Side-chain substitutions in a minibinder against a Roadblock/LAMTOR2 domain-containing protein

The target was a Roadblock/LAMTOR2 domain-containing protein, possibly a single domain of it, with the sequence: MDMHKKIIAFAVSLETDVLNGNRLILLTNAGLLSALPVYSDESDIQSKLLYQCLKSTEKALNENYVPNSERHLLFDENSLLLKDVKLISSQSVQEIGSLLLDTSSVIAISIGTCLKAQ

The site comprised its N-terminal helix and nearby loops. The starting design was a 78-residue minibinder: SSMEEDVKKRLRALQAVYNKIEKEVKEGKGTKEEFKTRLSHLAKQVKETIYFAEFFGIDPSELEELEEKVEELKDSLN

This is the structural model for those sequences.
């Protein structure tokens, strides 16, 4: 199973009772990221702008066409939209906010919380 | 097995959404663009569920069959 598929599966897993309340932990060449995935029913303006960069959403996403029961992750073949993104180093935690992740750039993935980098 | 139950629940819900969209398409109760958008969202829900099932070693065959149906219906609207 390739890394992209693993990242999507881990993101879906955060909705299960076992892993609810956890975050994606993603090791990249830029550093360690802590993030939450974005779902299609989110109203965040920044997430909507980034979503328009995804291949499968050439037309603007209309919230009236995505009822609550049709909620899904915002991803494409090589990407996943993330929110509340934090870049973690040994000395600091930088708040990124929203990020369209190139999933091919991920070296390793885990689940948990990575909060105390101060 | 709670992961298997989660996959089964999601499959049933996704099949119901497909059946609703297919019925509305046959009855002409919307525009092609509205149906394409809804089918694109459904395809994402099916794909993420396939990846989840594969990761946990759960047979994705029924989900893959649904994915084919969704794509066929979407293609028929072109």
């Amino acid at each position: 199973m390739d890394m992209h598929k693993k990242i999507i599966a881990f993101a879906v897993s955060l909705e299960t009772d076992v892993l609810n309340g956890n975050r994606l932990i993603l090791l990249t060449n830029a550093g360690l990221l802590s993030a939450l995935p974005v779902y299609s029913d989110e109203s965040d303006i920044q997430s909507k702008l980034l979503y328009q960069c995804l291949k499968s959403t050439e037309k603007a996403l209309n919230e009236n066409y995505v009822p609550n029961s049709e909620r899904h992750l915002l991803f494409d073949e090589n990407s996943l939209l993330l929110k509340d993104v934090k870049l973690i180093s040994s000395q600091s935690v930088q708040e990124i906010g929203s990020l369209l992740l190139d999933t091919s750039s991920v070296i390793a993935i885990s689940i948990g919380t990575c909060l105390k980098a101060q | 097995s709670s992961m298997e139950e989660d996959v089964k629940k999601r499959l049933r819900a996704l099949q119901a959404v497909y059946n609703k969209i297919e019925k509305e398409v046959k009855e002409g109760k919307g525009t092609k663009e509205e149906f394409k958008t809804r089918l694109s969202h459904l395809a994402k829900q099916v794909k993420e569920t396939i990846y989840f099932a594969e990761f946990f070693g759960i047979d994705p065959s029924e989900l893959e069959e649904l994915e084919e149906k969704v794509e066929e219906l979407k293609d028929s609207l072109n």

On the binder's second helix, Tyr51, Phe52 and Phe55 lay against the target helix, while His41, Lys44, Gln45 and Glu48 met the target loop spanning Val66 to Phe75. All structures and changes in binding were computed, and none was checked by experiment. Each round modified the template, meaning the best design so far. Residues belong to the binder unless assigned to the target.

Round 1 put glutamine in place of Asp6 and leucine in place of Glu54, a pair predicted to be neutral. Gln6, on the first helix, rested more fully against target Thr16, but Met3 lost its contact there. Position 54 remained marginal, only grazing target Met1.

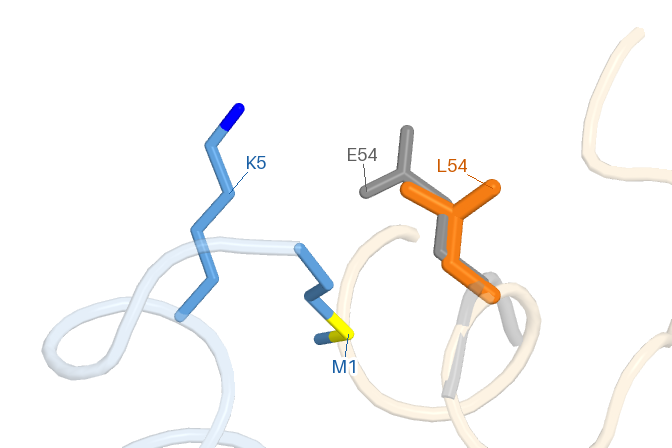
Leucine in place of Glu54 near target Met1 and Lys5, with the old side chain gray, the new one orange and target residues blue. Each close-up shows one of several predicted models, with close polar atoms joined by dashes; the text follows the consensus of the predictions, so the two can differ.

In round 2, phenylalanine in place of His41 and tryptophan in place of Glu48 were predicted to be deleterious. His41 had hydrogen-bonded to target His72, and Glu48 to the backbone of target Leu73. The variant could not be placed reliably; larger aromatic rings may have fitted this loop poorly, but neither substitution was isolated.

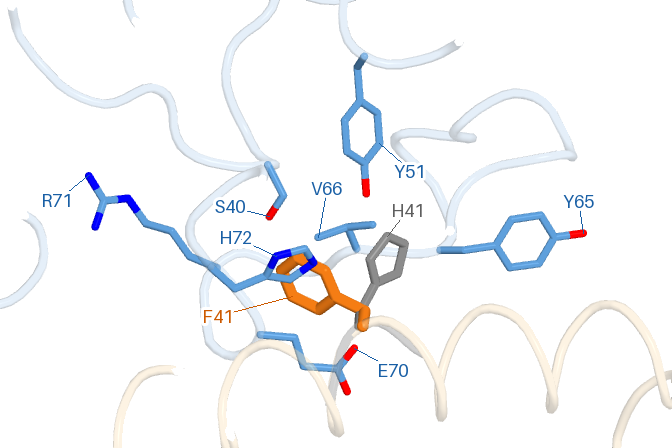
Phenylalanine in place of His41, overlaid on the template's pose near target Val66, Glu70 and His72.

Round 3 introduced threonine in place of Val17, and the modelled interface improved, making this the template. Both side chains lay against target Glu70 from the first helix. A hydroxyl may suit that acidic neighbour better than a methyl, although the unchanged contact did not explain the gain.

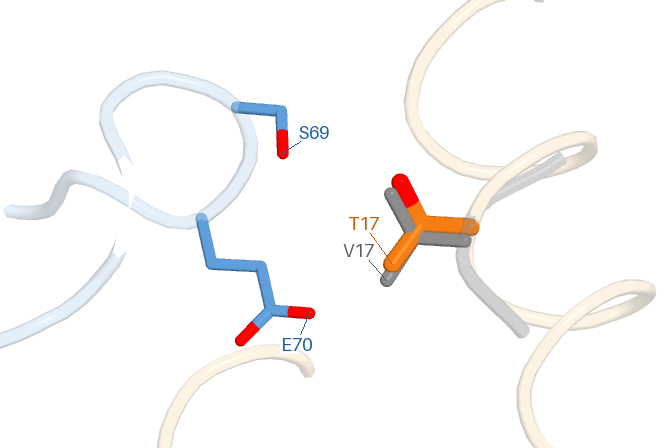
Threonine in place of Val17, beside target Ser69 and Glu70.

Round 4 combined glutamate in place of Ser40 with methionine in place of Phe52; the pair was predicted to be beneficial and was carried forward. Position 40 made no lasting contact in either form. The flexible, hydrophobic Met52 still covered target Val12 and Thr16 but left target Ser13. Elsewhere, Ser1 bonded to target Asp17 and Met3 reached target Val18 and Leu19, while some loop contacts lapsed. Neither substitution could be credited alone.

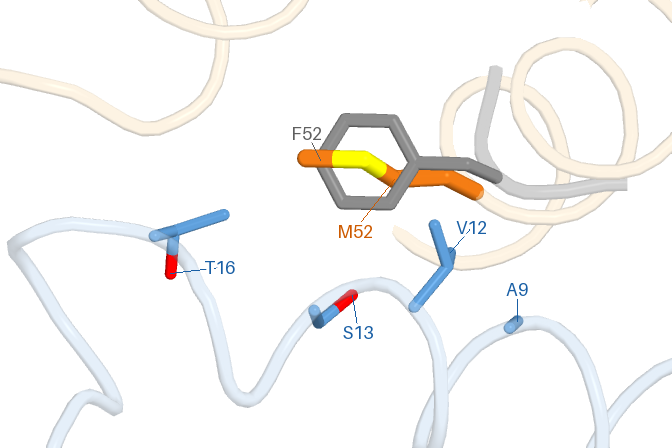
Methionine in place of Phe52, with target Val12, Ser13 and Thr16.

With tryptophan in place of Glu33 and arginine in place of Tyr51, round 5 gave much lower predicted affinity. No dependable binding mode emerged. Glu33 had formed a salt bridge with target Lys59, and Tyr51 had covered target Lys5, Ile8 and Ala9. Losing the ion pair or bringing positive charge near target Lys5 could each have contributed.

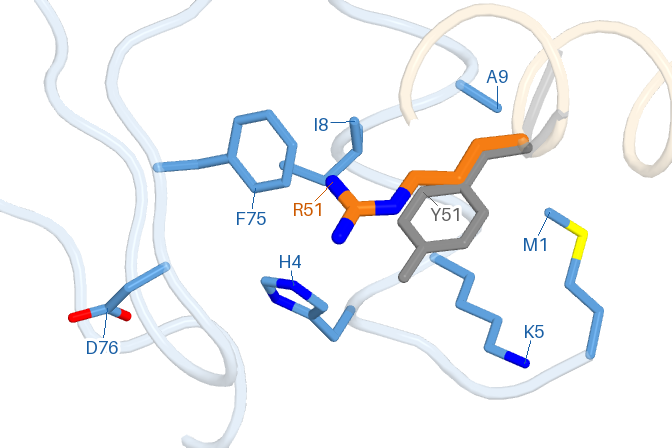
Arginine in place of Tyr51, overlaid on the template's pose near target Lys5, Ile8 and Ala9.

Round 6 tested serine in place of His41 and aspartate in place of Glu48, and the modelled interface deteriorated. Ser41 hydrogen-bonded to target Glu70 and His72 but lacked the histidine's contact with target Val66. Asp48 still touched target Val12 and Phe75, yet lost target His72 and the backbone bond to target Leu73.

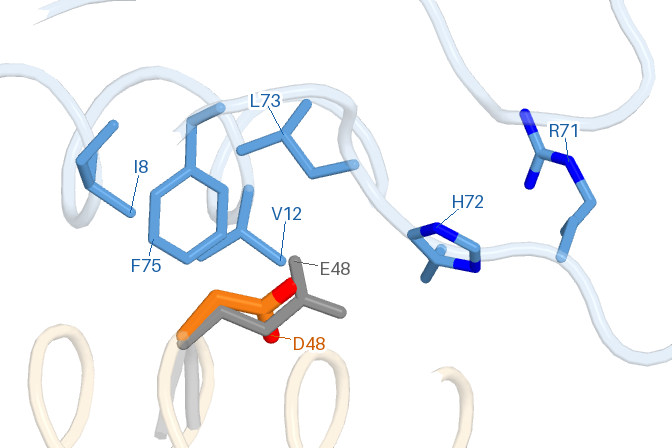
Aspartate in place of Glu48, among target Val12, His72, Leu73 and Phe75.

In round 7, aspartate in place of Glu48 alone was predicted to be damaging. The same contacts disappeared at position 48, and Lys44 no longer packed against target Phe75. Because the charge was conserved, glutamate's extra methylene probably supplied the reach needed to bond with the target backbone.

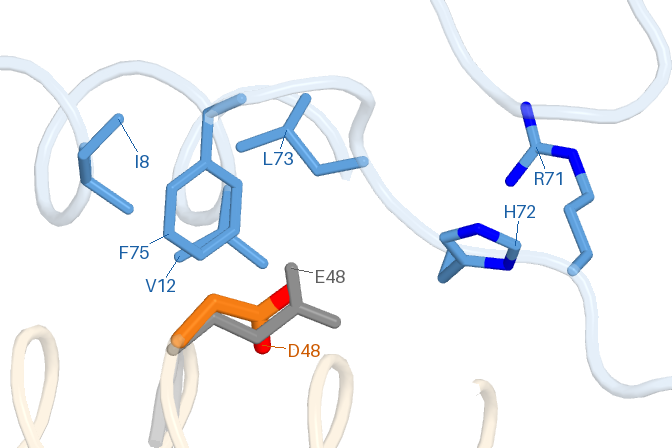
Aspartate in place of Glu48, shown with target Ile8, Val12, His72, Leu73 and Phe75.

Round 8 placed glutamine in place of Lys44 and aspartate in place of Tyr51, which together were predicted to be strongly deleterious. Lys44 had lain along target His72 and Phe75, bonding to the latter's backbone, and Tyr51 had covered the target helix. The new arrangement was too uncertain to interpret, though a short carboxylate seemed a poor replacement for a broad ring.

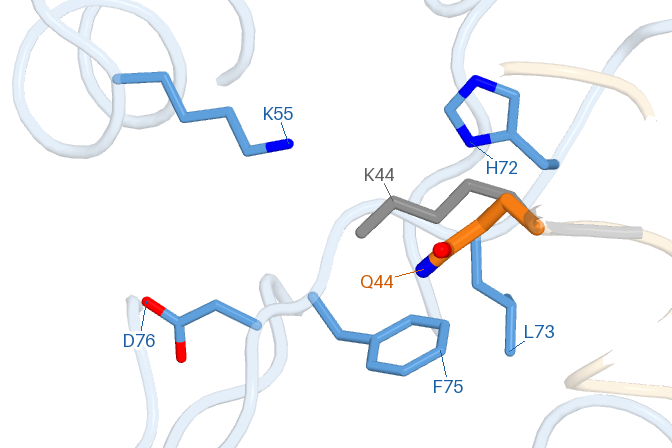
Glutamine in place of Lys44, near target Lys55, His72 and Phe75.

Serine in place of His41, alone in round 9, was predicted to be tolerated, and the template was unchanged. The hydroxyl bonded to target His72 and the backbone of target Glu70, although Gln45 lost its backbone bonds. A small polar residue apparently sufficed here, pointing to Asp48 as the liability in round 6.

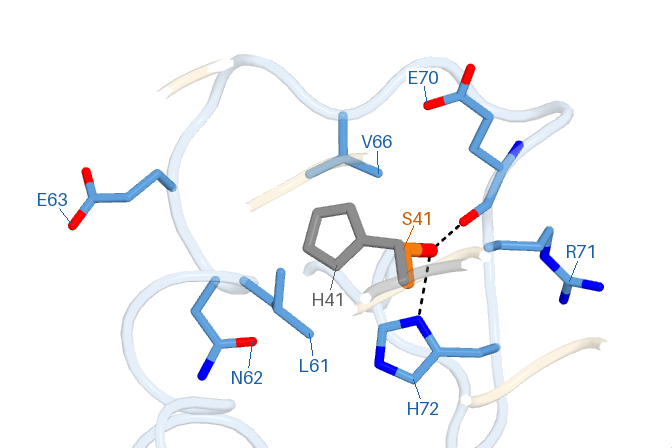
Serine in place of His41, with target Val66, Glu70 and His72.

Round 10 paired serine in place of His41 with asparagine in place of Phe56, and predicted affinity was far lower. Ser41 behaved as in round 9, whereas Asn56 gave up the phenylalanine's contact with target Ser13. The comparison implicated position 56, although so small a contact change did not fully explain so large an effect.

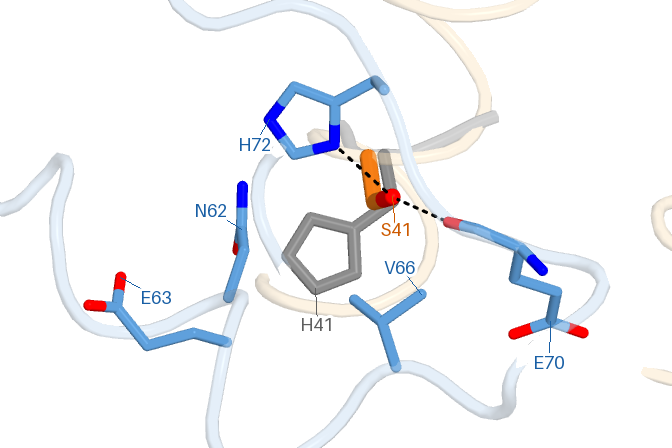
Serine in place of His41, near target Glu63, Val66, Glu70 and His72.

In round 11, with tyrosine in place of Gln45 and tryptophan in place of Glu54, the modelled interface deteriorated sharply. No trustworthy complex was obtained. Gln45 had bonded to the backbone of target Ser69 and Arg71, while Glu54 was peripheral. A rigid ring against the loop was thus a plausible cause, though not an isolated one.

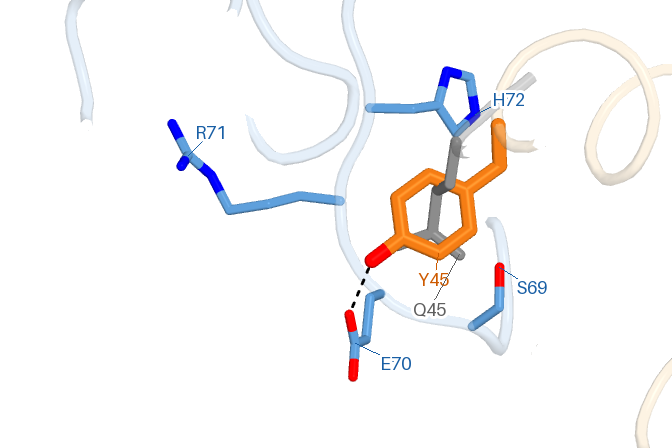
Tyrosine in place of Gln45, beside target Ser69 through His72.

Round 12 used valine in place of Tyr51, which was predicted to be highly damaging. Valine retained target Lys5 and Ala9 but fell short of target Ile8, and Lys44 lost its hold on target Phe75. Hydrophobicity alone appeared insufficient without the ring's reach and surface.

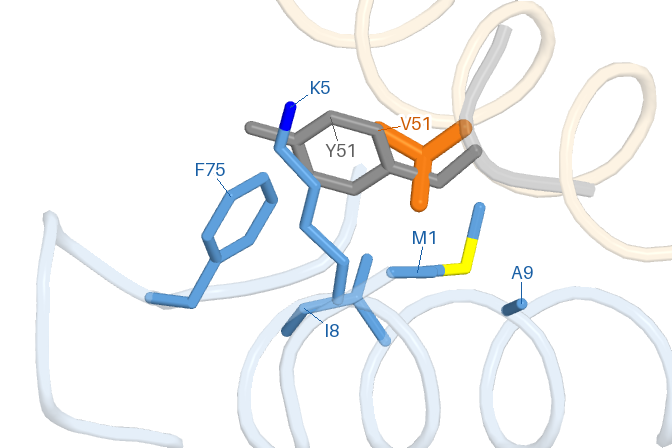
Valine in place of Tyr51, with target Lys5, Ile8, Ala9 and Phe75.

Arginine in place of Gln45, in round 13, was predicted to be advantageous and entered the template. Arg45 exchanged glutamine's backbone bonds for a salt bridge with target Glu15, which Arg10 now also engaged. This charge pairing presumably outweighed the lost bonds and the proximity of the positive target Arg71.

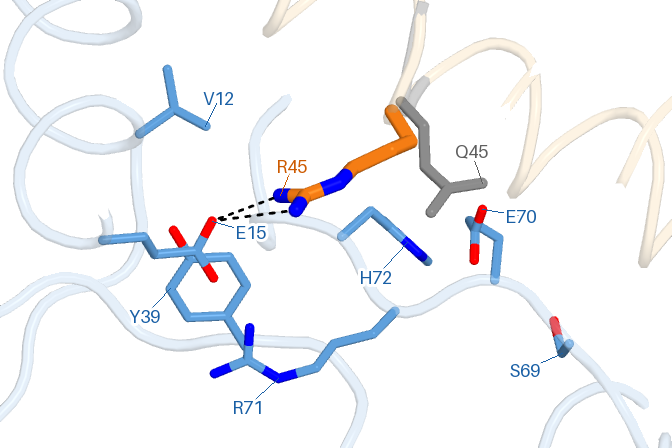
Arginine in place of Gln45, among target Glu15, Ser69, Glu70 and Arg71.

Round 14 put phenylalanine in place of Arg45, and predicted affinity was much lower. The binder found no convincing position. Phenylalanine could offer neither arginine's salt bridge nor glutamine's hydrogen bonds, which probably mattered in this polar region.

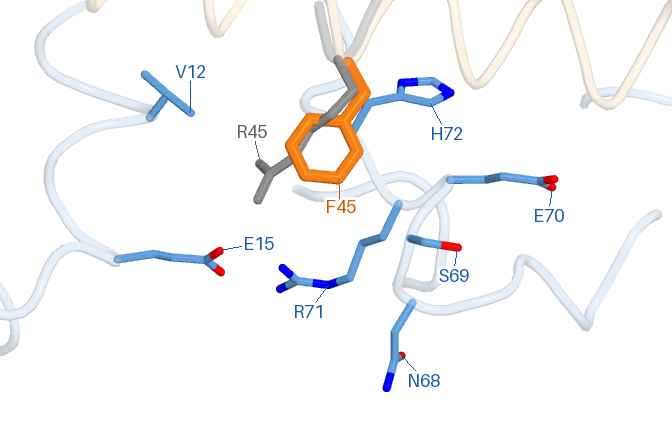
Phenylalanine in place of Arg45, near target Glu15, Glu70 and Arg71.

In round 15, valine in place of Arg45 was predicted to be severely deleterious. Val45 nestled against target Glu70 and His72, but neither it nor Arg10 paired with target Glu15. Nonpolar contact seemed unable to replace that electrostatic attraction.

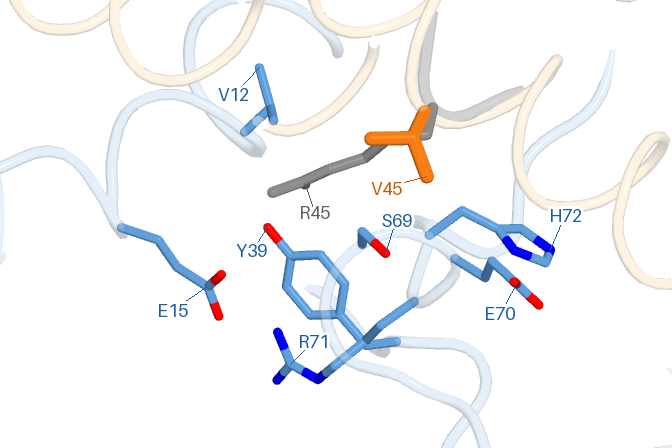
Valine in place of Arg45, with target Glu15, Glu70 and His72.

Round 16 introduced asparagine in place of Arg10 and glutamate in place of Tyr51, and the modelled interface deteriorated greatly. The resulting geometry was unreliable. The substitutions removed both a charged partner of target Glu15 and the ring covering target Met1, Lys5, Ile8 and Ala9, so either could have been responsible.

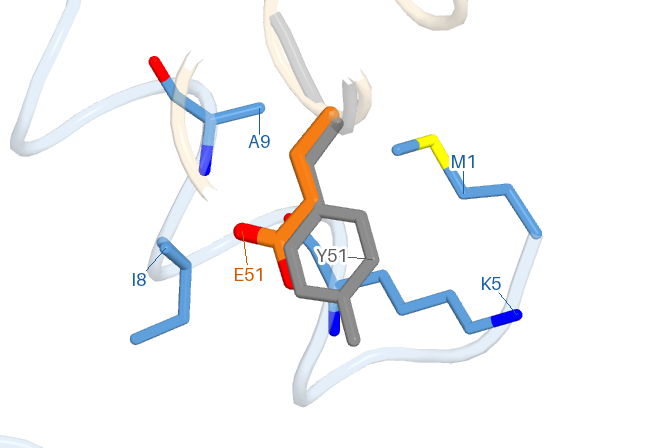
Glutamate in place of Tyr51, overlaid on the template's pose near target Met1, Lys5, Ile8 and Ala9.

Glutamine in place of His41 and lysine in place of Arg45 lowered predicted affinity in round 17. Gln41 stayed against target His72 but lost the hydrogen bond to target Ser69. Lys45 bonded to the backbone of target Arg71, and the salt bridges to target Glu15 vanished. Arginine's longer, branched side chain may have mattered beyond its charge, although lysine was not tested alone.

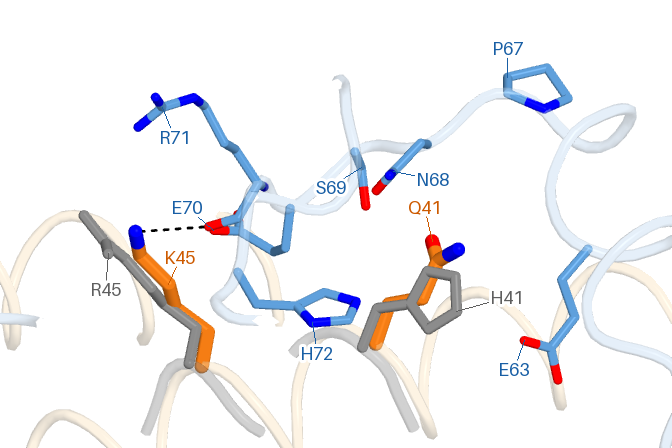
Glutamine in place of His41 and lysine in place of Arg45, beside target Ser69 through His72.

Round 18 combined arginine in place of Lys32 with leucine in place of Lys47; predicted affinity was higher, and both were retained. Neither lysine had made steady target contact in the template, and Arg32 made none either. Leu47 settled against target Phe75, while Met52 reached target Ser13. Hydrophobic cover for that aromatic ring was the likelier explanation, but the substitutions were not separated.

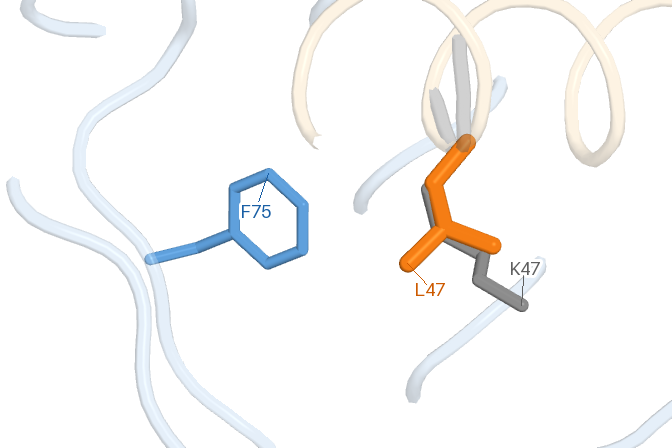
Leucine in place of Lys47, next to target Phe75.

In round 19, threonine in place of Ser2 and leucine in place of Lys44 were predicted to be neutral and were not adopted. Position 2 only brushed target Val18 in either form. Leu44 preserved packing with target His72 and Phe75; losing the backbone hydrogen bond may have been offset by relief of repulsion from target Lys55.

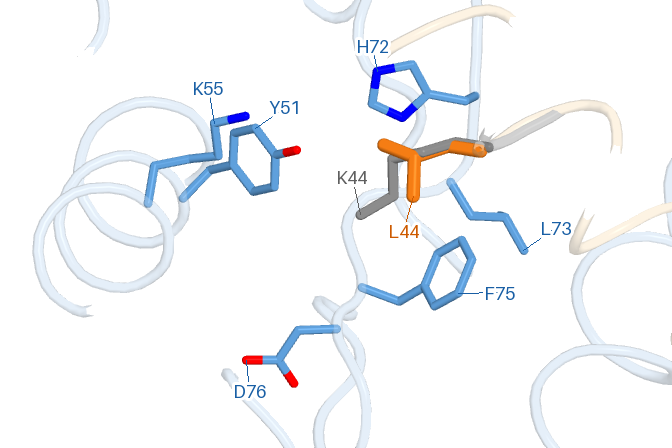
Leucine in place of Lys44, with target Lys55, His72 and Phe75.

The best design overall came from round 18 and carried Thr17, Arg32, Glu40, Arg45, Leu47 and Met52. It was predicted to be far better than the start, with a confidently modelled interface. Its sequence was: SSMEEDVKKRLRALQATYNKIEKEVKEGKGTREEFKTRLEHLAKRVLETIYMAEFFGIDPSELEELEEKVEELKDSLN

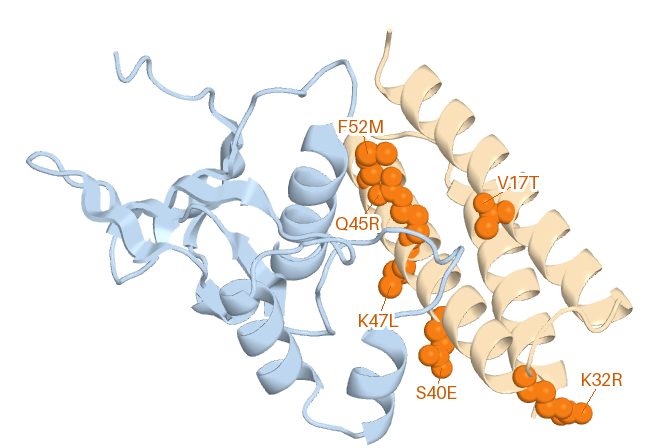
The final complex, with the target pale blue, the binder pale orange and side chains differing from the start as orange spheres.

Taken together, the predictions favored a binder with broad hydrophobic side chains along the target's N-terminal helix: tyrosine at 51 over target Lys5, Ile8 and Ala9, and phenylalanine at 56 beside target Ser13. Met52 and the unvaried Phe55 completed that surface. Toward the loop, they favored long charged residues, with glutamate at 48 reaching the backbone of target Leu73 and arginine at 45 joining Arg10 at target Glu15. Threonine was preferred to valine at 17, and leucine at 47 probably suited target Phe75. Serine at 41 and leucine at 44 were accommodated. The predictions disfavored shortening the side chain at 48 or 51 and placing a nonpolar residue at 45. Judging only from paired substitutions, they also argued against charge at 51 and a small polar residue at 56.